# Fitting an antibody to an exposed strand of KhpA

How does an antibody grip a surface made largely of long, polar side chains and exposed backbone? The RNA-binding protein KhpA, from the Terrabacteria group, poses that problem with a strand and loop rich in arginine and glutamine. These residues are comfortable in water, so a binder must replace the hydrogen bonds it takes away and accommodate the charges it covers.

Target sequence, possibly one domain of the protein: MEELILFIARQLVDHPEAVQVRQTRGPKGLVYRLSVSPKDKGKIIGKDGRIIAAIRDILEAAAARQGREVTLEVV

Starting antibody Fv: VH: QVQLQESGPGLVEPSGTLSLTCAVSGGSSSSDYYWTWVRQTPGTGLEWIGEISYEENKFYNPSLKSRVTISVDKSKNQFSLKLSSVIAADTAAYYCARLDEELQVIEYWGQGTLVTVSS VL: DIQMTQSPSSLSASVGDRVSITCRASQNILEYLNWYQQKPGKAPKLLINAASNLQSGVPSRVSGSGSGTDFTLTISSLQSEDFATYYCQQDQHASLTFGQGTKVEIK

The predicted pose of the binder on its target:
Amino acid sequence: MEELILFIARQLVDHPEAVQVRQTRGPKGLVYRLSVSPKDKGKIIGKDGRIIAAIRDILEAAAARQGREVTLEVV
Amino acid sequence: QVQLQESGPGLVEPSGTLSLTCAVSGGSSSSDYYWTWVRQTPGTGLEWIGEISYEENKFYNPSLKSRVTISVDKSKNQFSLKLSSVIAADTAAYYCARLDEELQVIEYWGQGTLVTVSS
Amino acid sequence: DIQMTQSPSSLSASVGDRVSITCRASQNILEYLNWYQQKPGKAPKLLINAASNLQSGVPSRVSGSGSGTDFTLTISSLQSEDFATYYCQQDQHASLTFGQGTKVEIK
């Protein structure tokens, strides 16, 4: 899961070396916290949040194949 | 203030099942916490085993996952560890603990109980 | 899994000495490193979270520093109550891992 998030995020940003993912515990299970350069945050979110929503949809589909829930937060 | 106390047999035969219960007293039984097992051997130090929330979200150490079951009984304010197919290397002090979800740290530990795997 | 390597494995020091313990992660863990103190027969006690945040009741002579892969716990003036084993532990990943420990002995 971390590797998938890292791969996608690094393709979307100008500073791929600054992309980090932390795996934490949340109220519903695992929470992945994506950090990018402040200058790249808009590239991850996208206009009207379209890009982050698409990333979340992919992750939810992948996690569901393994019977898991996933939460992605951009920090 | 929360208190945690481990209980269970101190001696387990090889290939048997290690079974421990942690009784929780005081504190909150909210969804802000994970109830965690950690073990310590004289030679290898501290090893995280796994954890469970009262919502039954579970995470296990990948190296132990095939042998570990952690469960919770919210009505008794207890959680448990079962480790199957034990070997001598599973001899350790076993701690139950509370992990703070927000800080991601283990704040409170039980006093620990020694479990010996021996015939 | 993220491997945590501490050094030294043990040290001897006198009351009043400055001691430092290092912890090295096998990959970048940002600041997500905790330090624990364990005295014989007792459970570990959290001293520091997030590399440098002292827990309540921890004396100011104890400090932590570092980020990325290299971290240091420092006791600026060793006291008799600091005789213990110290562990680092990462929480960058939910699969928590600990260092092997450093035993601090008082001469």

Nothing here is measured in a lab: the structures are computed, and each effect is judged from a predicted interface. Antibody residues are marked HC for heavy chain or LC for light chain, and unmarked residues belong to the target. Numbering is sequential along each chain rather than by an antibody scheme.

At the start, HC Y34, HC E51, HC F59 and HC L99 gather around R25, while LC Y32, LC D91 and LC Q92 meet R22. Each variant is built on the current lead, initially this design, and compared with it.

## Around the two arginines

Is the HC Y34F/LC H93Y variant an improvement or a regression in predicted binding? Neither; it performs on par, and the lead is unchanged. In CDR-H1, phenylalanine still lies against R25 but, lacking a hydroxyl, trades the hydrogen bond to the G26 backbone for simple packing. In CDR-L3, tyrosine hydrogen-bonds to E2 and rests on Q23, both of which histidine only grazes. The edits may offset each other, or both may matter little.

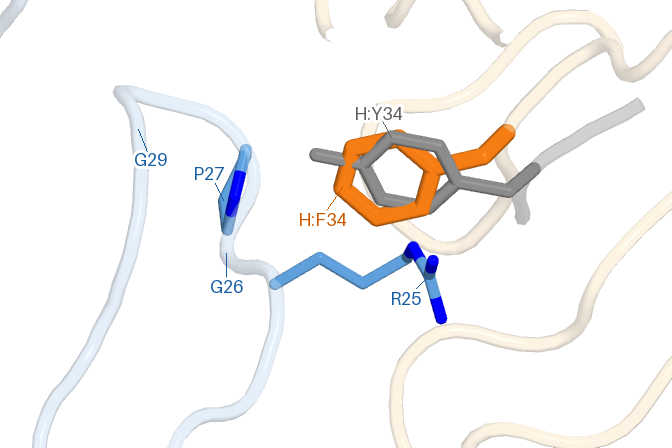
HC Y34F beside R25, G26, P27 and G29, with the old side chain in gray, the new one in orange and target residues in blue. Only one of the repeated predictions is pictured each time, with dashes for its possible hydrogen bonds; only those that persist from model to model count as bonds in the text.

Should LC D91H go into an affinity-maturation round? No; it is predicted to undermine binding. The CDR-L3 aspartate holds R22 through a backbone hydrogen bond and a salt bridge. Histidine keeps the first but replaces the second with an ordinary hydrogen bond. Since histidine is mostly neutral, the likely cost is the missing negative charge beside the arginine.

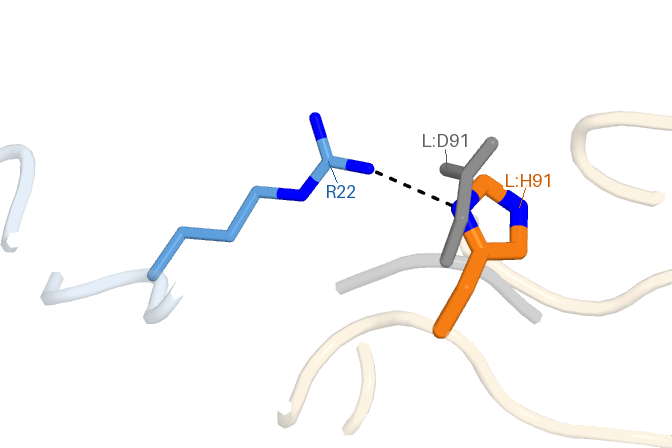
LC D91H beside R22.

Suppose someone swaps in HC F59K. Is that an upgrade for binding? No, the prediction is more of a wash, and the lead stays. The CDR-H2 phenylalanine covers R25, G29 and L30. Lysine gives up that packing and brings a positive charge near R68. A new hydrogen bond from HC Q104 to R25 may compensate, or the ring may contribute less than its contacts suggest.

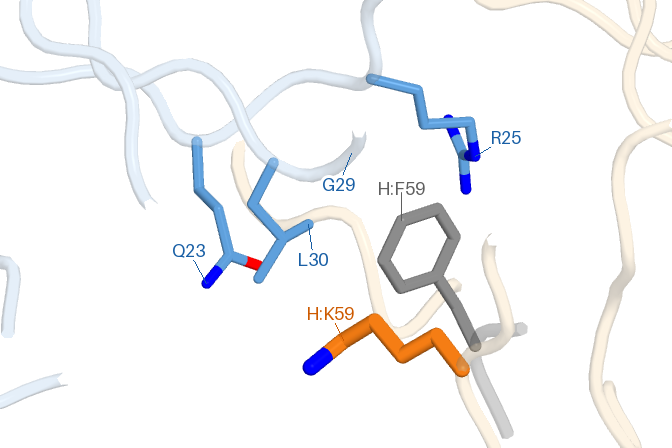
HC F59K with Q23, R25, G29 and L30.

## The light-chain edge

How does the LC L30Y variant compare with the current lead in predicted affinity? It outperforms it and becomes the new lead. Both leucine and tyrosine at this CDR-L1 position rest on Q20, so the direct contact does not explain the gain. Elsewhere, HC Q104 now packs against R22 and adds a hydrogen bond to R25, and LC Q92 bonds to E2, although LC A94 loses its packing on Q23. The broader ring may seat the whole antibody a little differently.

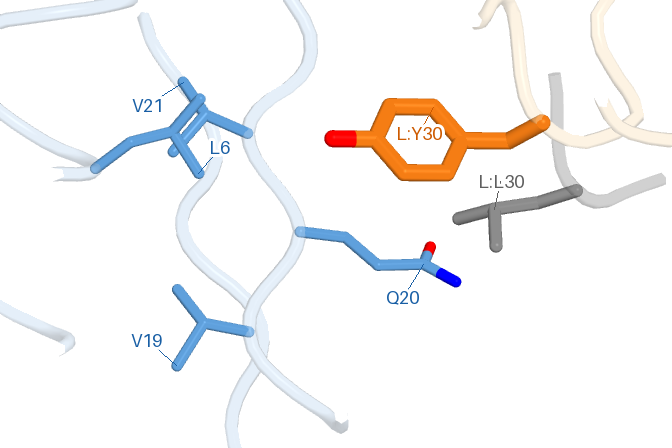
LC L30Y with L6, V19, Q20 and V21.

Does LC H93R improve or weaken modelled binding? Neither; it comes out level and is not kept. In the current lead, this CDR-L3 histidine hydrogen-bonds to E2, on a target helix. Arginine makes that a salt bridge and leans on Q23, but neighboring LC Q92 loses its own bond to E2. One interaction with the glutamate seems to be exchanged for another.

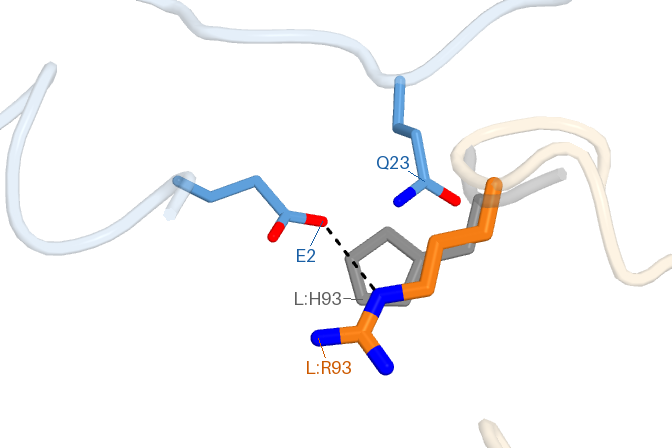
LC H93R beside E2 and Q23.

## Along the strand from Q20 to R25

Does HC Y34D belong in affinity maturation? No; computed binding weakens. An acid near an arginine sounds attractive, but the short aspartate hardly reaches R25 and forms no salt bridge. It gives up both the tyrosine's packing on R25 and its hydrogen bond to the G26 backbone. R25 already has a charge partner in HC E51, so cover for its side chain is probably more useful than a second acid.

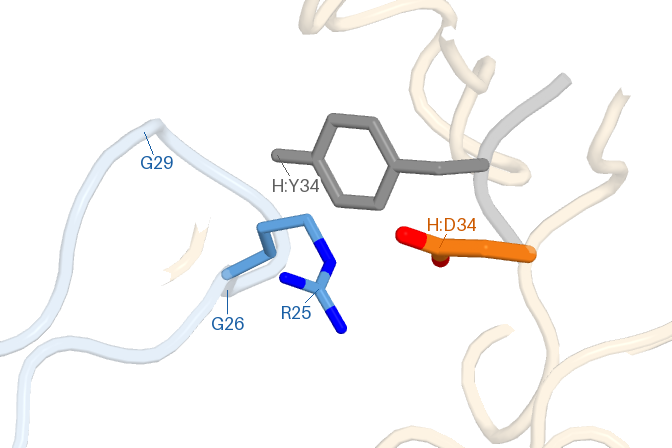
HC Y34D with R25, G26 and G29.

Would swapping in HC Y34W/LC A94V be an upgrade? Yes, a predicted upgrade, and both edits pass into the current lead. Tryptophan loses the bond to G26 but offers R25 a larger aromatic face, a good chemical match for arginine's flat, charged tip. HC E101 also shifts its packing from P27 to R25.

In CDR-L3, valine loses alanine's backbone-to-backbone bond with Q23, keeps the other backbone hydrogen bonds to Q23 and R25, and adds packing along Q23, T24 and R25. A closer fit around R25 is a plausible reason for the gain, but neither edit can be credited alone.

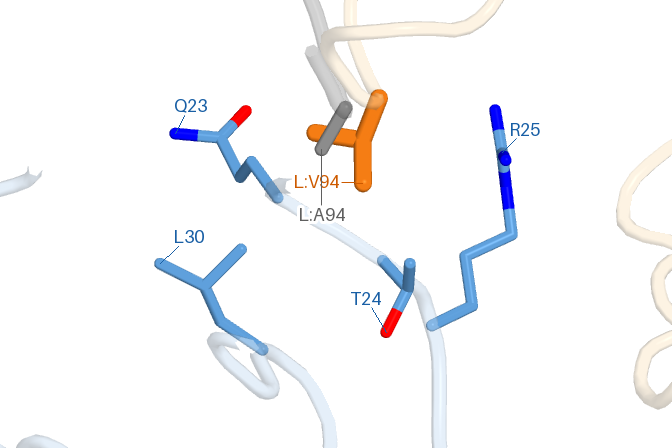
LC A94V with Q23, T24, R25 and L30.

How does the LC Y32D variant measure up in expected affinity? It falls short of the current lead. This CDR-L1 tyrosine lies against R22 and, in the lead, hydrogen-bonds to Q20. Aspartate still touches R22 and even forms a salt bridge with it, but the bond to Q20 disappears. With LC D91 already pairing with R22, another charge apparently cannot replace a ring that spans two target residues.

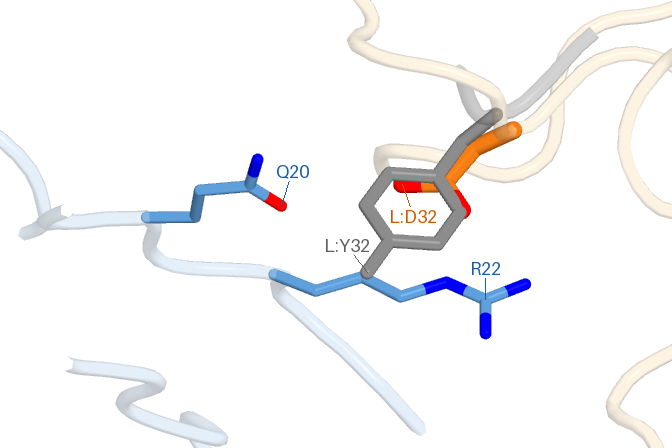
LC Y32D beside Q20 and R22.

Is LC Y30S/LC L96F a step forward or back for binding? It is a predicted step back, so the lead stands. Serine replaces the tyrosine's packing on Q20 with a hydrogen bond. In CDR-L3, phenylalanine presses on R25, which leucine only brushes, and nearby LC V94 loses its backbone hydrogen bond to Q23. Losing the ring at LC 30 would fit the earlier result there, but crowding by the phenylalanine could also be responsible.

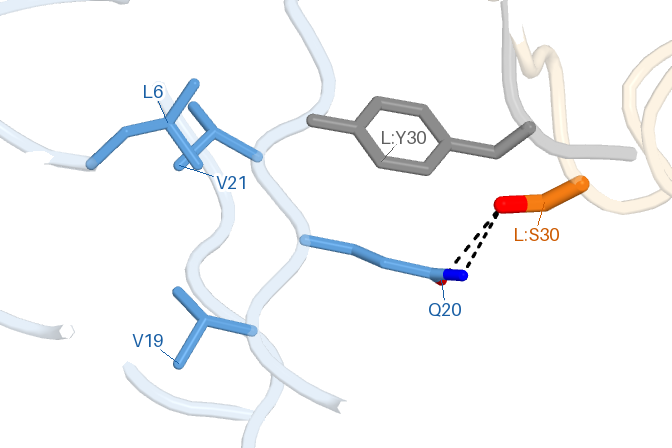
LC Y30S with L6, V19, Q20 and V21.

Should HC F59L be taken into affinity maturation? It is optional; predicted binding seems unaffected, and the lead keeps phenylalanine. The smaller leucine loses contact with G29 and L30 and only skims R25. As lysine is also tolerated here, this ring's packing appears dispensable.

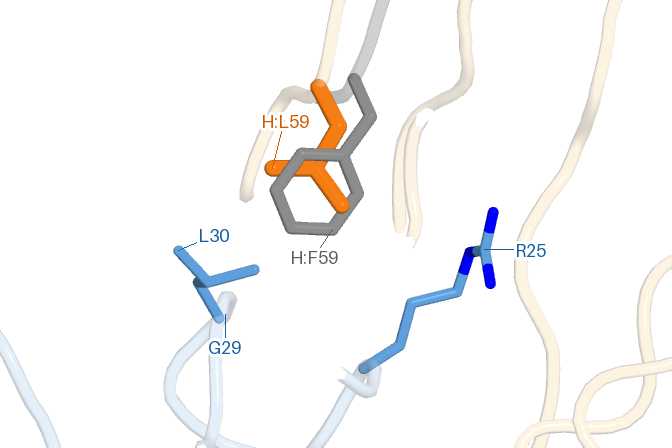
HC F59L with R25, G29 and L30.

Suppose HC W34E is swapped in. Does binding benefit? No, it is a modelled downgrade. Glutamate is longer than aspartate and does pack against R25, as tryptophan does, yet it makes no salt bridge. HC E101 and HC Q104 also lose their packing on R25, and HC N57 comes off G29. Both acids fare poorly at this position, which suggests that an aromatic ring helps hold the pocket together.

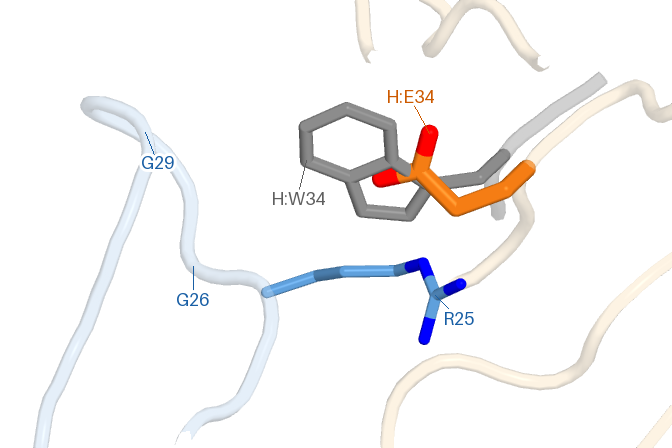
HC W34E with R25, G26 and G29.

## The CDR3 loops

Where does HC L103Y stand against the current lead in predicted affinity? It matches it closely and is not adopted. This CDR-H3 leucine has only a glancing contact with R22, and tyrosine does no more. An aromatic ring probably needs to lie against an arginine to be useful.

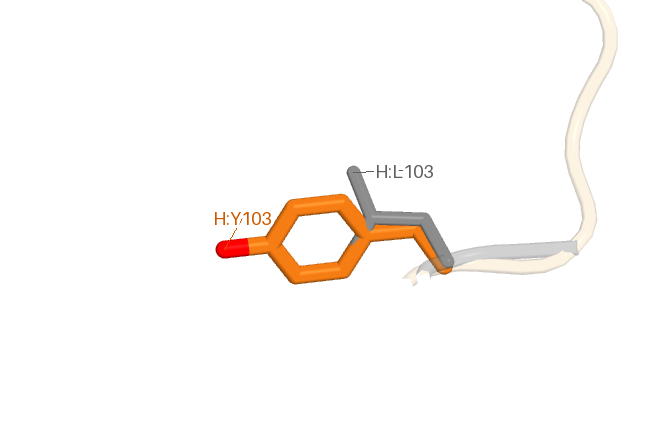
HC L103Y, with no target residue close enough to be drawn.

Is HC S31P/HC L103D an improvement or a regression? Neither; computed binding is on par, leaving the lead as it is. Neither serine nor the more rigid proline at HC 31, in CDR-H1, makes steady contact with the target. Aspartate at HC 103 remains at the fringe of R22, without a salt bridge. Both positions seem too peripheral for these edits to matter.

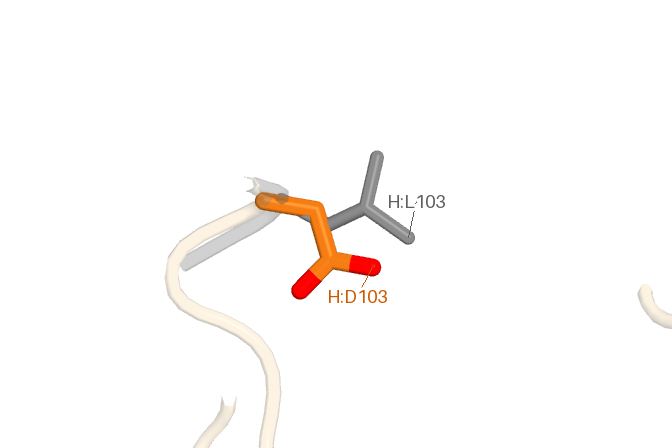
HC L103D, with no target residue near enough to show.

Should HC Q104W go forward to affinity maturation? No; it is expected to impair binding. The CDR-H3 glutamine packs against R22, T24 and R25 and makes hydrogen bonds to R25, including its backbone. Tryptophan keeps the packing on R22 and T24 and reaches R33, but loses all contact with R25. HC E101 also pulls away from R25 and G26. A slim amide that can both donate and accept hydrogen bonds seems to suit this spot better than a bulky ring.

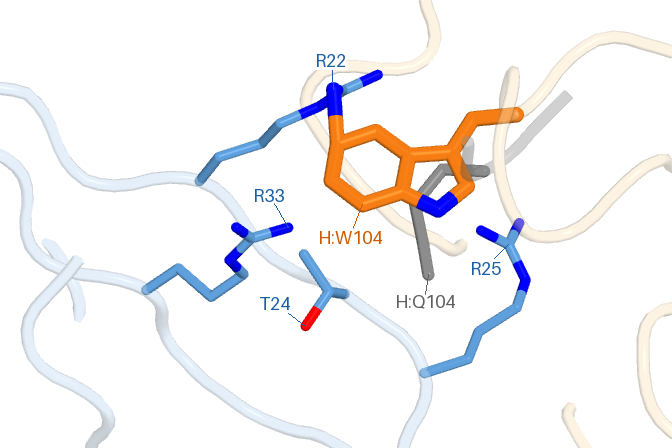
HC Q104W with R22, T24, R25 and R33.

Suppose LC H93R is swapped in again, now alongside HC W34 and LC V94. Is it an upgrade? No, predicted binding is about even, and histidine stays. Arginine again turns the hydrogen bond with E2 into a salt bridge, and both residues rest on Q23. Surrounding water may blunt the value of a charge pair at this edge.

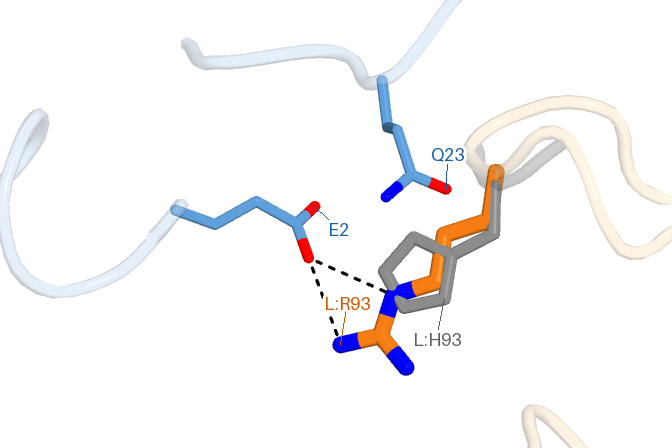
LC H93R in the current lead, beside E2 and Q23.

## What the site asks of a binder

The best design overall carries HC Y34W and LC L30Y/A94V. Its predicted binding is far better than that of the start, and its interface is modelled with confidence.

Final sequence: VH: QVQLQESGPGLVEPSGTLSLTCAVSGGSSSSDYWWTWVRQTPGTGLEWIGEISYEENKFYNPSLKSRVTISVDKSKNQFSLKLSSVIAADTAAYYCARLDEELQVIEYWGQGTLVTVSS VL: DIQMTQSPSSLSASVGDRVSITCRASQNIYEYLNWYQQKPGKAPKLLINAASNLQSGVPSRVSGSGSGTDFTLTISSLQSEDFATYYCQQDQHVSLTFGQGTKVEIK

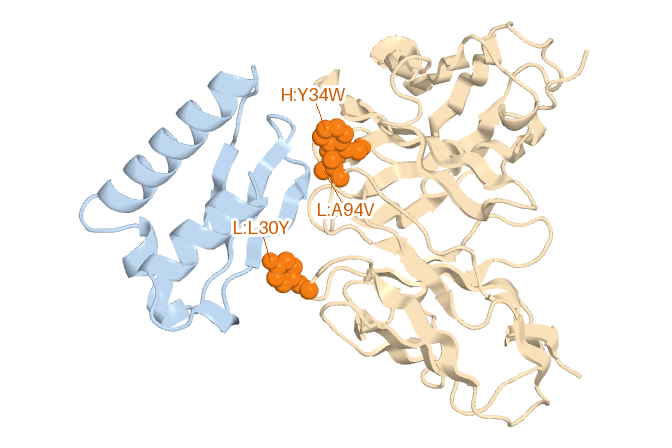
The whole final complex, with the target in pale blue, the antibody in pale orange and side chains that differ from the start as orange spheres.

The predictions favor giving each of the two arginines one acidic partner and aromatic cover. R22 takes LC D91 and LC Y32. R25 takes HC E51, which is never varied here, and a ring at HC 34, together with the hydrogen-bonding amide of HC Q104. Tryptophan at HC 34 and a compact, nonpolar valine at LC 94 are favored as a pair. Tyrosine is preferred at LC 30, against Q20, while LC Q92, also unvaried, hydrogen-bonds to the strand's backbone.

HC 31, HC 59, HC 103 and LC 93 appear tolerant of the edits tried. The predictions argue against replacing the rings at HC 34 or LC 32 with acids, removing the charge at LC 91, putting a bulky ring at HC 104, or combining serine at LC 30 with phenylalanine at LC 96. An added salt bridge is not enough in itself to improve predicted binding at this site.